# Side-chain replacements in a minibinder against a DUF1249 protein

The target is a DUF1249 domain-containing protein from Gammaproteobacteria.

Target sequence: MIADGSIALPRPTQPGSFTALMHLYESNYLRLHWLFDDVMALRDHQCSRVAGDLPLHLEVIERRPYTTTLRMTYYFRDGQAPVADPDLAIRVYHDAGLAEAMECRSRHLHHALQRFHAPPASELGRRWARNGMLNKWLEYCYDHGHRFPAHPGRAAAAR

Starting binder sequence: MKEKIIKFLKAKIEDQELDFKEVKKIGEKLLKEAKEDDDDIDDLEKVKDRLDDLIDKLKKKKK

Predicted starting complex, target first:
């Protein structure tokens, strides 16, 4: 895909309306398919290595009739415990042509601290921020040449 | 976009095992937020109506 069809979001930079959020999910779906041809053909675990960027890991966590859930992350290692950052679960909605970044799970938070977190003001705002990050990250990965080819020896892209 | 939203919500019901009460709650919350932002209210009300129709059809198939 040469032109990403990335139309400017209907409402620039502010927490979006529901319709704007759905357009963002559509953009995320299209940008995911810059990196691979067919979400249904992905292997369970792949790694993309390019010059000038970190290795990008892609896992298929779950395959269902209408959805596929992926995990996408950079993985760091320098003699310490592995660190994943960003580390996102992404749900792809096949028939809808939409994809969303799912809420990132925190480790156990003390009950007293849960109420003192300063989250975005609304559910739409939280989804907007999370999915905006995914949208930018996918552009970055594509610009650095990350790709996840289909199964070796299969002509799945010929479909 | 409206058809994509319906397919998205259908997938949540079918694959994510959300029951119809949770889907309705999500729809009502989104409609409330859209009323604060005027320019989405008509689209969201149409989506809510089609959600209700979809839920009714799913209940009848379950009989």
């Amino acid at each position: 895909m040469i032109a990403d069809g990335s139309i400017a979001l209907p409402r620039p930079t502010q927490p979006g309306s529901f319709t704007a959020l759905m357009h963002l999910y559509e953009s995320n779906y299209l940008r995911l398919h810059w990196l691979f041809d067919d979400v249904m053909a992905l292997r369970d675990h792949q790694c993309s290595r390019v010059a000038g960027d970190l290795p990008l890991h892609l896992e298929v966590i779950e395959r269902r009739p209408y959805t596929t859930t992926l995990r996408m992350t950079y993985y760091f290692r320098d003699g310490q415990a592995p660190v994943a950052d960003p580390d996102l679960a992404i749900r792809v909605y096949h028939d809808a042509g939409l994809a969303e970044a799912m809420e990132c799970r925190s480790r156990h938070l003390h009950h007293a601290l849960q109420r003192f977190h300063a989250p975005p003001a609304s559910e739409l705002g939280r989804r907007w921020a999370r999915n905006g990050m995914l949208n930018k990250w996918l552009e970055y990965c594509y610009d650095h040449g990350h790709r996840f080819p289909a199964h070796p020896g299969r002509a799945a892209a010929a479909r | 976009m409206k058809e994509k939203i319906i397919k998205f919500l259908k997938a949540k019901i079918e694959d994510q095992e959300l029951d119809f009460k949770e889907v309705k709650k999500i729809g009502e919350k989104l409609l409330k937020e859209a009323k604060e932002d005027d320019d989405d209210i008509d689209d969201l009300e149409k989506v809510k109506d089609r959600l209700d129709d979809l839920i009714d059809k799913l209940k009848k198939k379950k009989k």

Every structure and effect described here is a prediction, and none rests on a binding measurement.

## The first helix and the adjoining loop

Given K7M and E17Y, the first mutant is expected to surpass the starting design in binding the target. In the binder's first helix, M7 lies against target D95 and A96, as the lysine did. The larger change is in the following loop, where E17 only grazed target R64. Y17 rests against target R64, T67 and R91 and hydrogen bonds to E62, while binder Q16 gives up its contacts with T67 and R91. An aromatic ring plausibly suits the flat arginine groups, although neither replacement is tested alone. Both are carried forward in the working design.

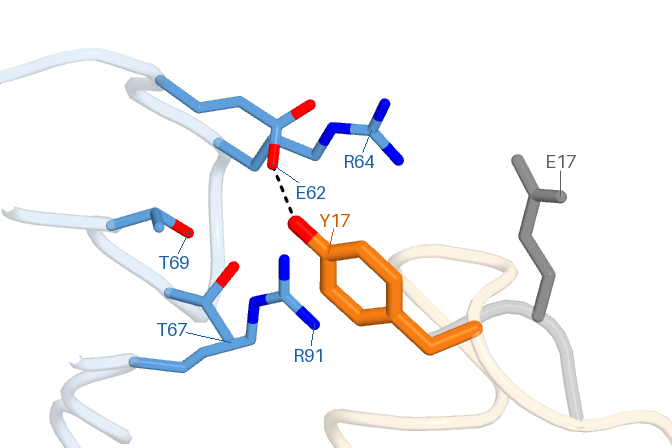
E17Y beside target E62, R64, T67 and R91, with the old binder laid onto the new pose, the old side chain gray, the new one orange and target residues blue. These views use one predicted model apiece and draw its polar contacts as dashes; the text goes by what most predictions agree on, which may be fewer bonds.

The K4R mutant should bind about as well as the working design. Near the start of the first helix, arginine reproduces the lysine's salt bridge to target E26 and its hydrogen bond to the backbone of A96. Either long, positive side chain appears to serve, and K4 stays.

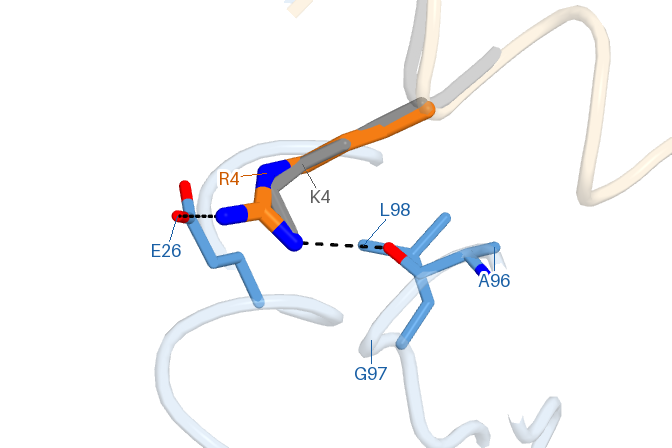
K4R with target E26, A96 and L98.

When F8L and E14I enter the first helix, predicted affinity falls. Binder F8 normally sits among target M22, Y25, Y93 and L98, and E14 lies against Y66. The mutant cannot be placed reliably, so its contacts are unknown. Leucine may underfill the hydrophobic site, and β-branched isoleucine is an imperfect helix former, but the two effects cannot be separated.

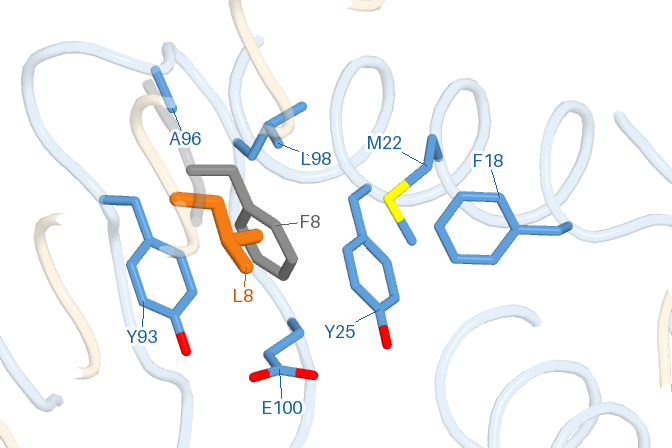
F8L with target M22, Y25, Y93 and L98.

With K4I and E14W, the binder is expected to fall far short of the working design. No dependable binding mode emerges. Isoleucine cannot make the polar links from binder position 4 to target E26 and A96, while tryptophan brings considerable bulk next to target Y66. Either could account for the loss.

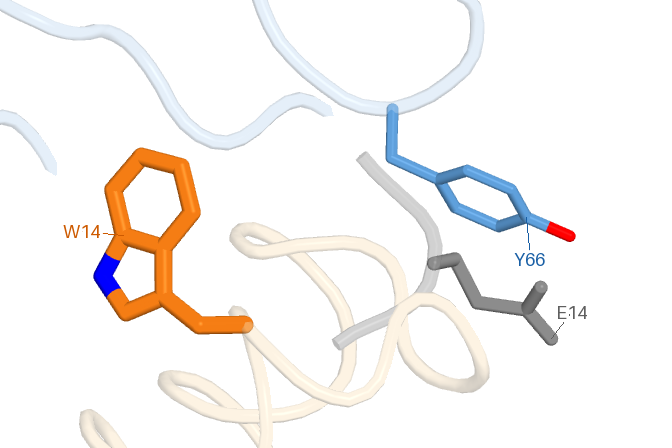
E14W near target Y66, with the mutant laid onto the earlier design's pose.

The K12I and E14M mutant should bind much as the working design does. In the first helix, I12 still touches target Y93 but lacks the lysine's hydrogen bond to it and salt bridge to E100. M14 takes over the contact with target Y66. Elsewhere, binder K10 loses its hydrogen bond to Y66, and Y17 bonds to target T67 instead of E62. The polar links of K12 thus seem dispensable, unless the methionine compensates for them. Neither replacement is kept.

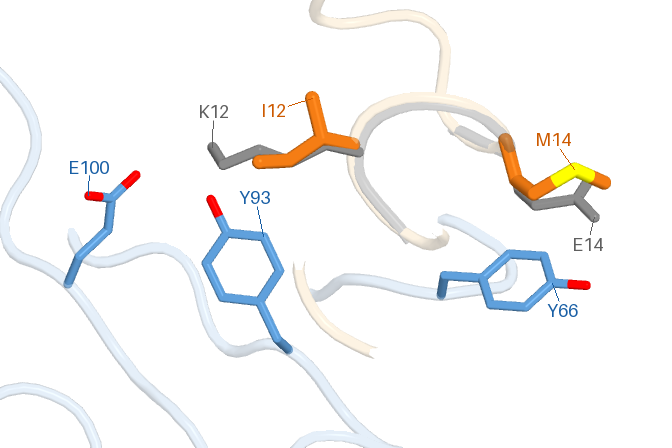
K12I and E14M with target Y66, Y93 and E100.

## Hydrophobic contacts of the two helices

Introducing A11K and L30R lowers predicted affinity sharply. Binder A11, in the first helix, fits against target Y66 and Y93, and L30, in the second, meets target F18. Both nonpolar contacts now receive long, charged side chains, which may be hard to accommodate beside these rings. The modelled complex is too uncertain to show which matters more.

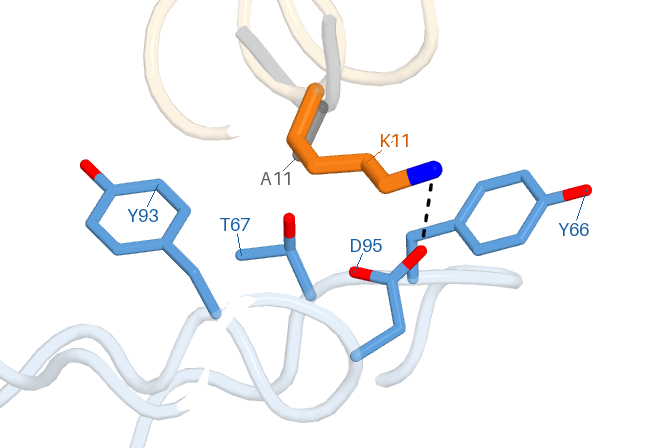
A11K with target Y66, T67, Y93 and D95.

Given L30M alone, the mutant is expected to bind more strongly than the working design. Methionine retains the contact with target F18, and its flexible, unbranched chain may adapt better to the ring. Contacts also appear farther away: binder K4 reaches target L98, and Y17 adds a contact with E62 and a hydrogen bond to T67. These suggest a small adjustment of the whole interface. M30 joins the working design.

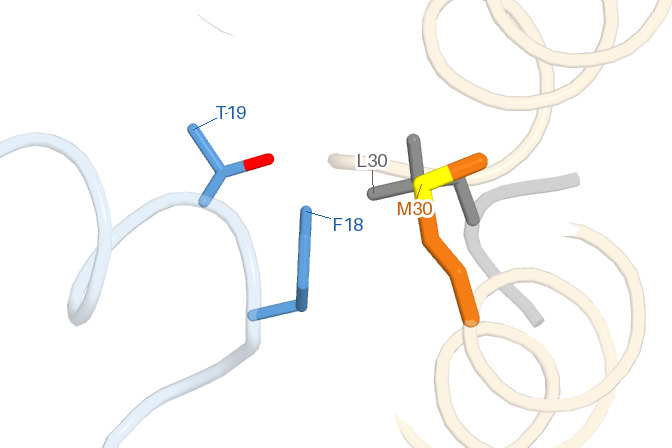
L30M with target F18 and T19.

The I5L and A11L mutant should bind far less avidly than the working design, and its position on the target is unresolved. Binder I5 ordinarily lies against target F18 and M22, and leucine changes its shape without changing its size. At position 11, leucine adds bulk beside target Y66 and Y93. Since lysine there also accompanied a large loss, the site may have room only for a small residue, though both mutants carry a second replacement.

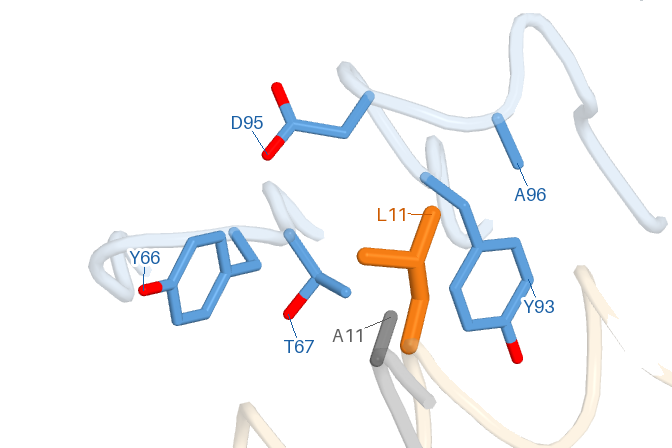
A11L with target Y66, T67, Y93 and D95.

## The first helix and the surroundings of target Y93

When M7N and K10R are placed in the first helix, predicted affinity rises. N7 keeps the methionine's contacts with target D95 and A96, whereas R10 only brushes target Y66, to which K10 hydrogen bonded. A short polar residue may be comfortable beside the aspartate, but the contacts do not explain the gain. Both replacements pass into the working design.

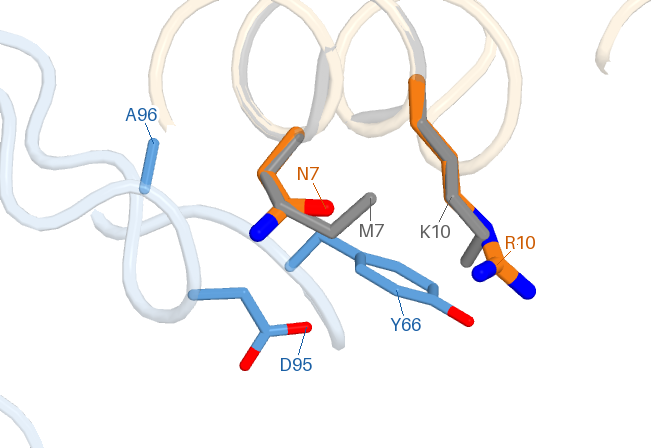
M7N and K10R with target Y66, D95 and A96.

With F8Y and D19E, binding is expected to be far weaker than in the working design. Y8 retains the ring's contacts with target M22, Y25, Y93, L98 and E100, and adds a hydrogen bond to E100. Binder loop position 19 makes no lasting target contact with either residue. The new bond may not repay the cost of burying a hydroxyl, although D19E could also disturb the loop.

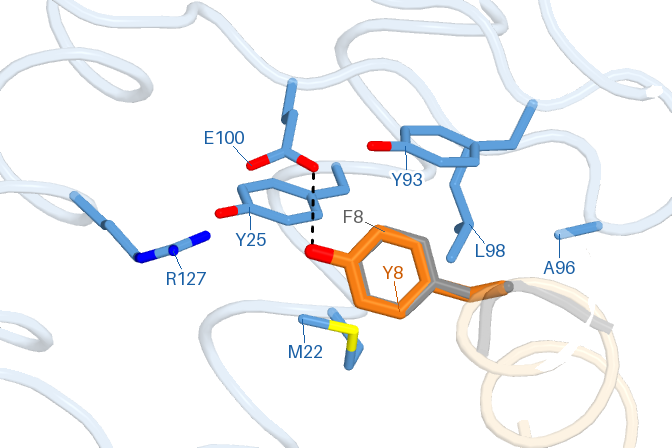
F8Y with target M22, Y25, Y93, L98 and E100.

The I5S and I6L mutant should bind much more weakly than the working design, and it yields no trustworthy arrangement on the target. Serine removes most of the nonpolar surface that binder I5 offers to target F18 and M22. Its helical neighbour I6 has no steady target contact, making I5S the likelier cause.

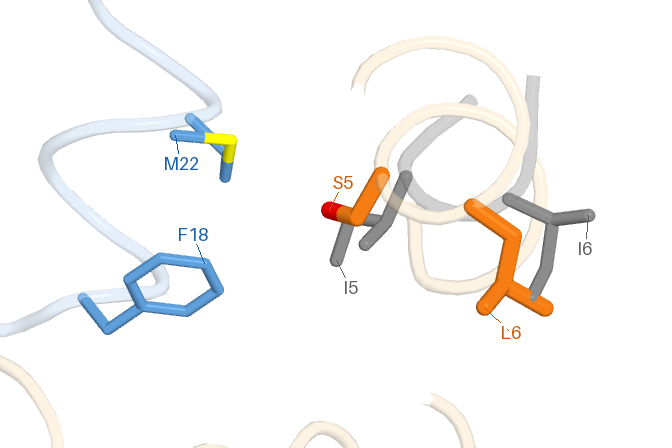
I5S and I6L with target F18 and M22.

Combining I5S with N7K also brings a large drop in predicted affinity. S5 still touches target F18 but loses M22, while K7 keeps the contacts with D95 and A96. Binder R10 gains a hydrogen bond to target Y66, and Y17 loses its bond to T67. The reduced hydrophobic contact at position 5 is again a reasonable suspect.

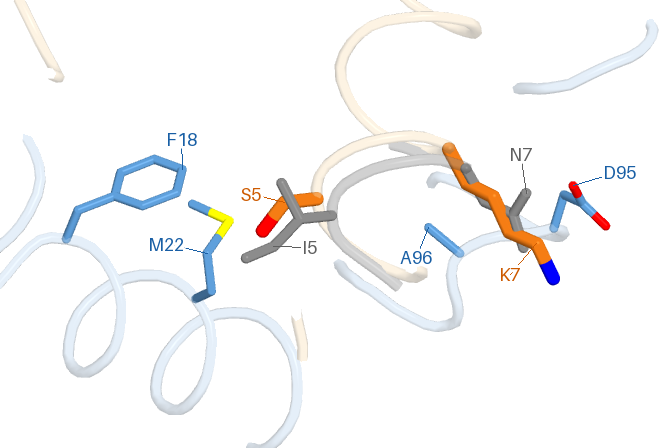
N7K and I5S with target F18, M22, D95 and A96.

Given I5S and F8Y together, the mutant is expected to fall well below the working design. The replacements lie about one helical turn apart, at positions that both normally touch target M22, and they make this nonpolar face more polar. No reliable complex is obtained, so that explanation remains tentative.

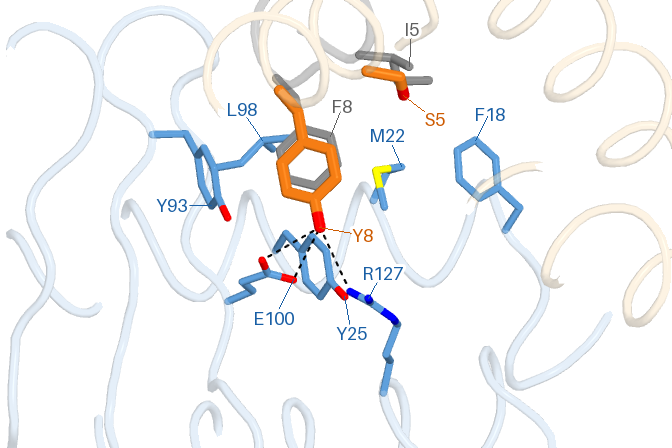
F8Y and I5S with target F18, M22, Y25, Y93 and L98.

The K12R and L18I mutant should bind far less tightly than the working design. R12 preserves the lysine's interactions with target Y93 and E100, but its charge comes close to target R91 and R127, which probably repel it. Binder loop position 18 stays without a steady contact. Binder I26 and E33 gain contacts with target F18 and S17, respectively, while F8 loses E100 and Y17 loses its hydrogen bond to E62.

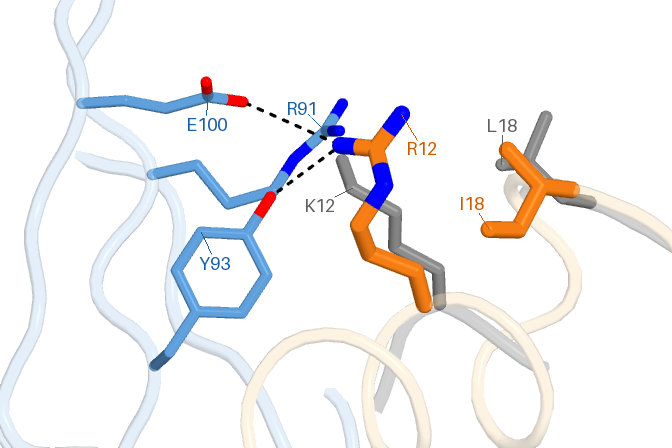
K12R and L18I with target R91, Y93 and E100.

When F8Y is introduced alone, predicted affinity declines. The tyrosine stays among target M22, Y25, Y93 and L98, and its hydrogen bond to E100 replaces the phenylalanine's close contact with that residue. The hydroxyl is therefore unfavorable in itself, perhaps through crowding or the loss of its surrounding water. The decline is smaller than with D19E present, suggesting that the loop replacement carried its own cost.

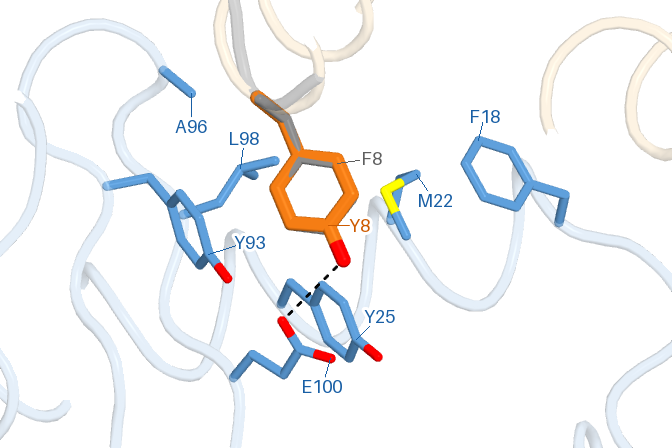
F8Y with target M22, Y25, Y93, L98 and E100.

## The second helix near target E123

With K29Q, the mutant is expected to bind less well than the working design. Binder K29 makes only marginal contact with target E123, and glutamine makes no steady contact at all. Binder F8 also loses touch with target E100. The lysine may supply a useful attraction to E123 even without a firm salt bridge.

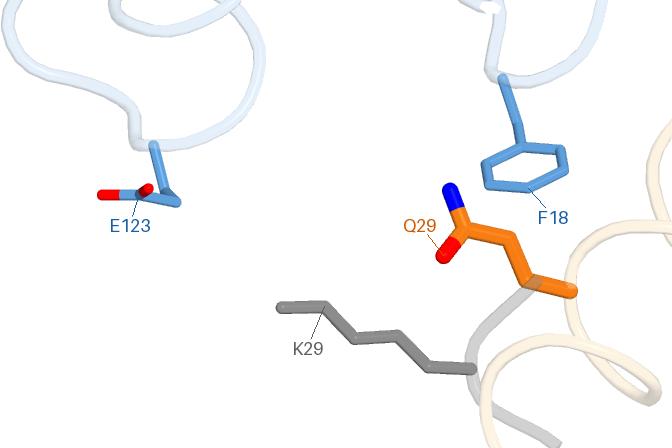
K29Q with target F18 and E123.

## The first helix against target M22, Y93 and E100

The single I5S mutant should bind far less avidly than the working design. Where isoleucine fitted against target F18 and M22, serine only skims M22. This replacement suffices for a large predicted loss, which supports the inference that these target residues need a substantial hydrophobic partner.

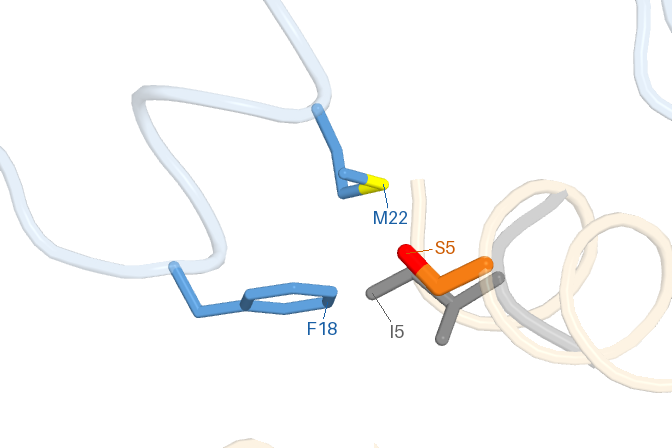
I5S with target F18 and M22.

When K12R is made alone, predicted affinity falls steeply. Arginine again keeps the links to target Y93 and E100 while approaching R127, and the binder shifts on the target. Binder E45 and K48 now meet target F18, with K48 also near the like charge of R127. F8 loses target E100, and Y17 loses R64 and its hydrogen bond to E62. Because isoleucine was tolerated at position 12, alongside E14M, the likely difficulty is the reach of arginine's larger charged group.

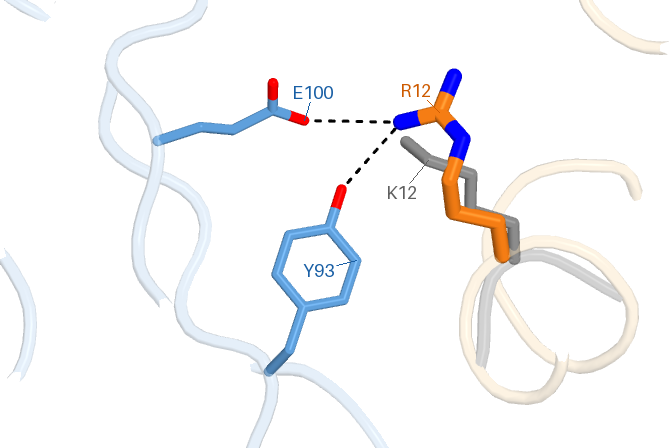
K12R with target Y93 and E100.

Given F8Y and I13V, the mutant is expected to fall far short of the working design. Y8 keeps the ring's usual neighbours and again hydrogen bonds to target E100. Binder position 13 has no stable target contact before or after. The loss exceeds that of F8Y alone, so valine may weaken the first helix or the binder's own core, which the interface contacts cannot show.

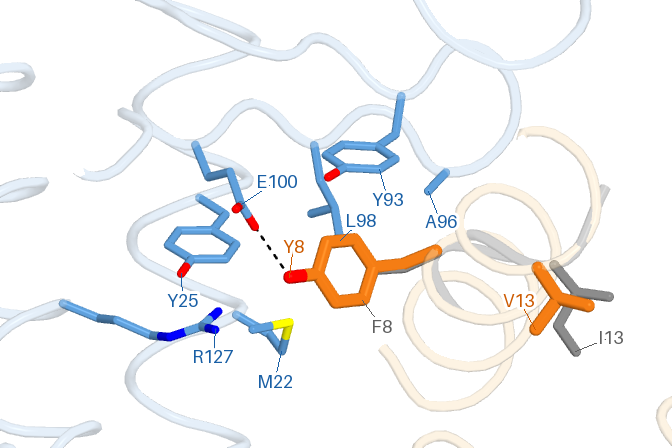
F8Y and I13V with target M22, Y25, Y93, L98 and E100.

## What the target asks of a binder

The best design carries K7N, K10R, E17Y and L30M relative to the start. It is predicted to bind far better than the starting design, with a confidently modelled interface.

Final binder sequence: MKEKIINFLRAKIEDQYLDFKEVKKIGEKMLKEAKEDDDDIDDLEKVKDRLDDLIDKLKKKKK

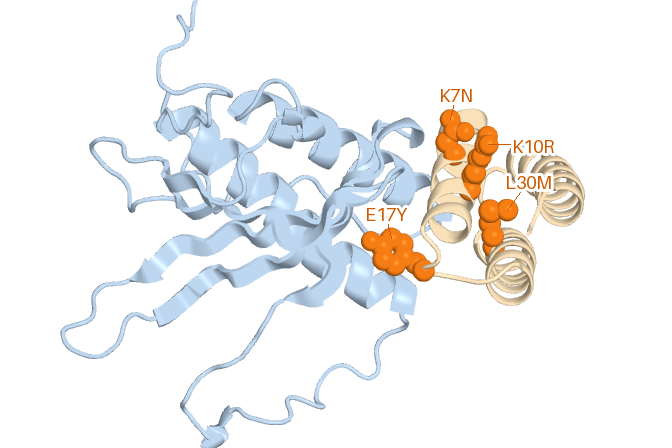
The final complex, with the target pale blue, the binder pale orange and side chains that differ from the start as orange spheres.

The predictions favor a hydrophobic face on the binder's first helix, with isoleucine at position 5 against target F18 and M22, and phenylalanine at 8 among M22, Y25, Y93 and L98. Position 11 probably needs to stay small beside target Y66 and Y93. In the second helix, methionine at 30 is preferred to leucine against target F18, and lysine at 29 to glutamine near E123.

Around this face, the models favor lysine or arginine at binder position 4 for target E26, and lysine over arginine at 12. Binder D15, never varied, hydrogen bonds to target R64, Y66 and T67. Tyrosine at 17 extends the interface over target E62, R64, T67 and R91, although its benefit, like that of N7 and R10, is seen only in combination.

The clearest replacements to avoid are serine at 5, tyrosine at 8 and arginine at 12, each predicted to weaken binding on its own. Conservative changes away from the interface, as at binder positions 13 and 19, also merit caution.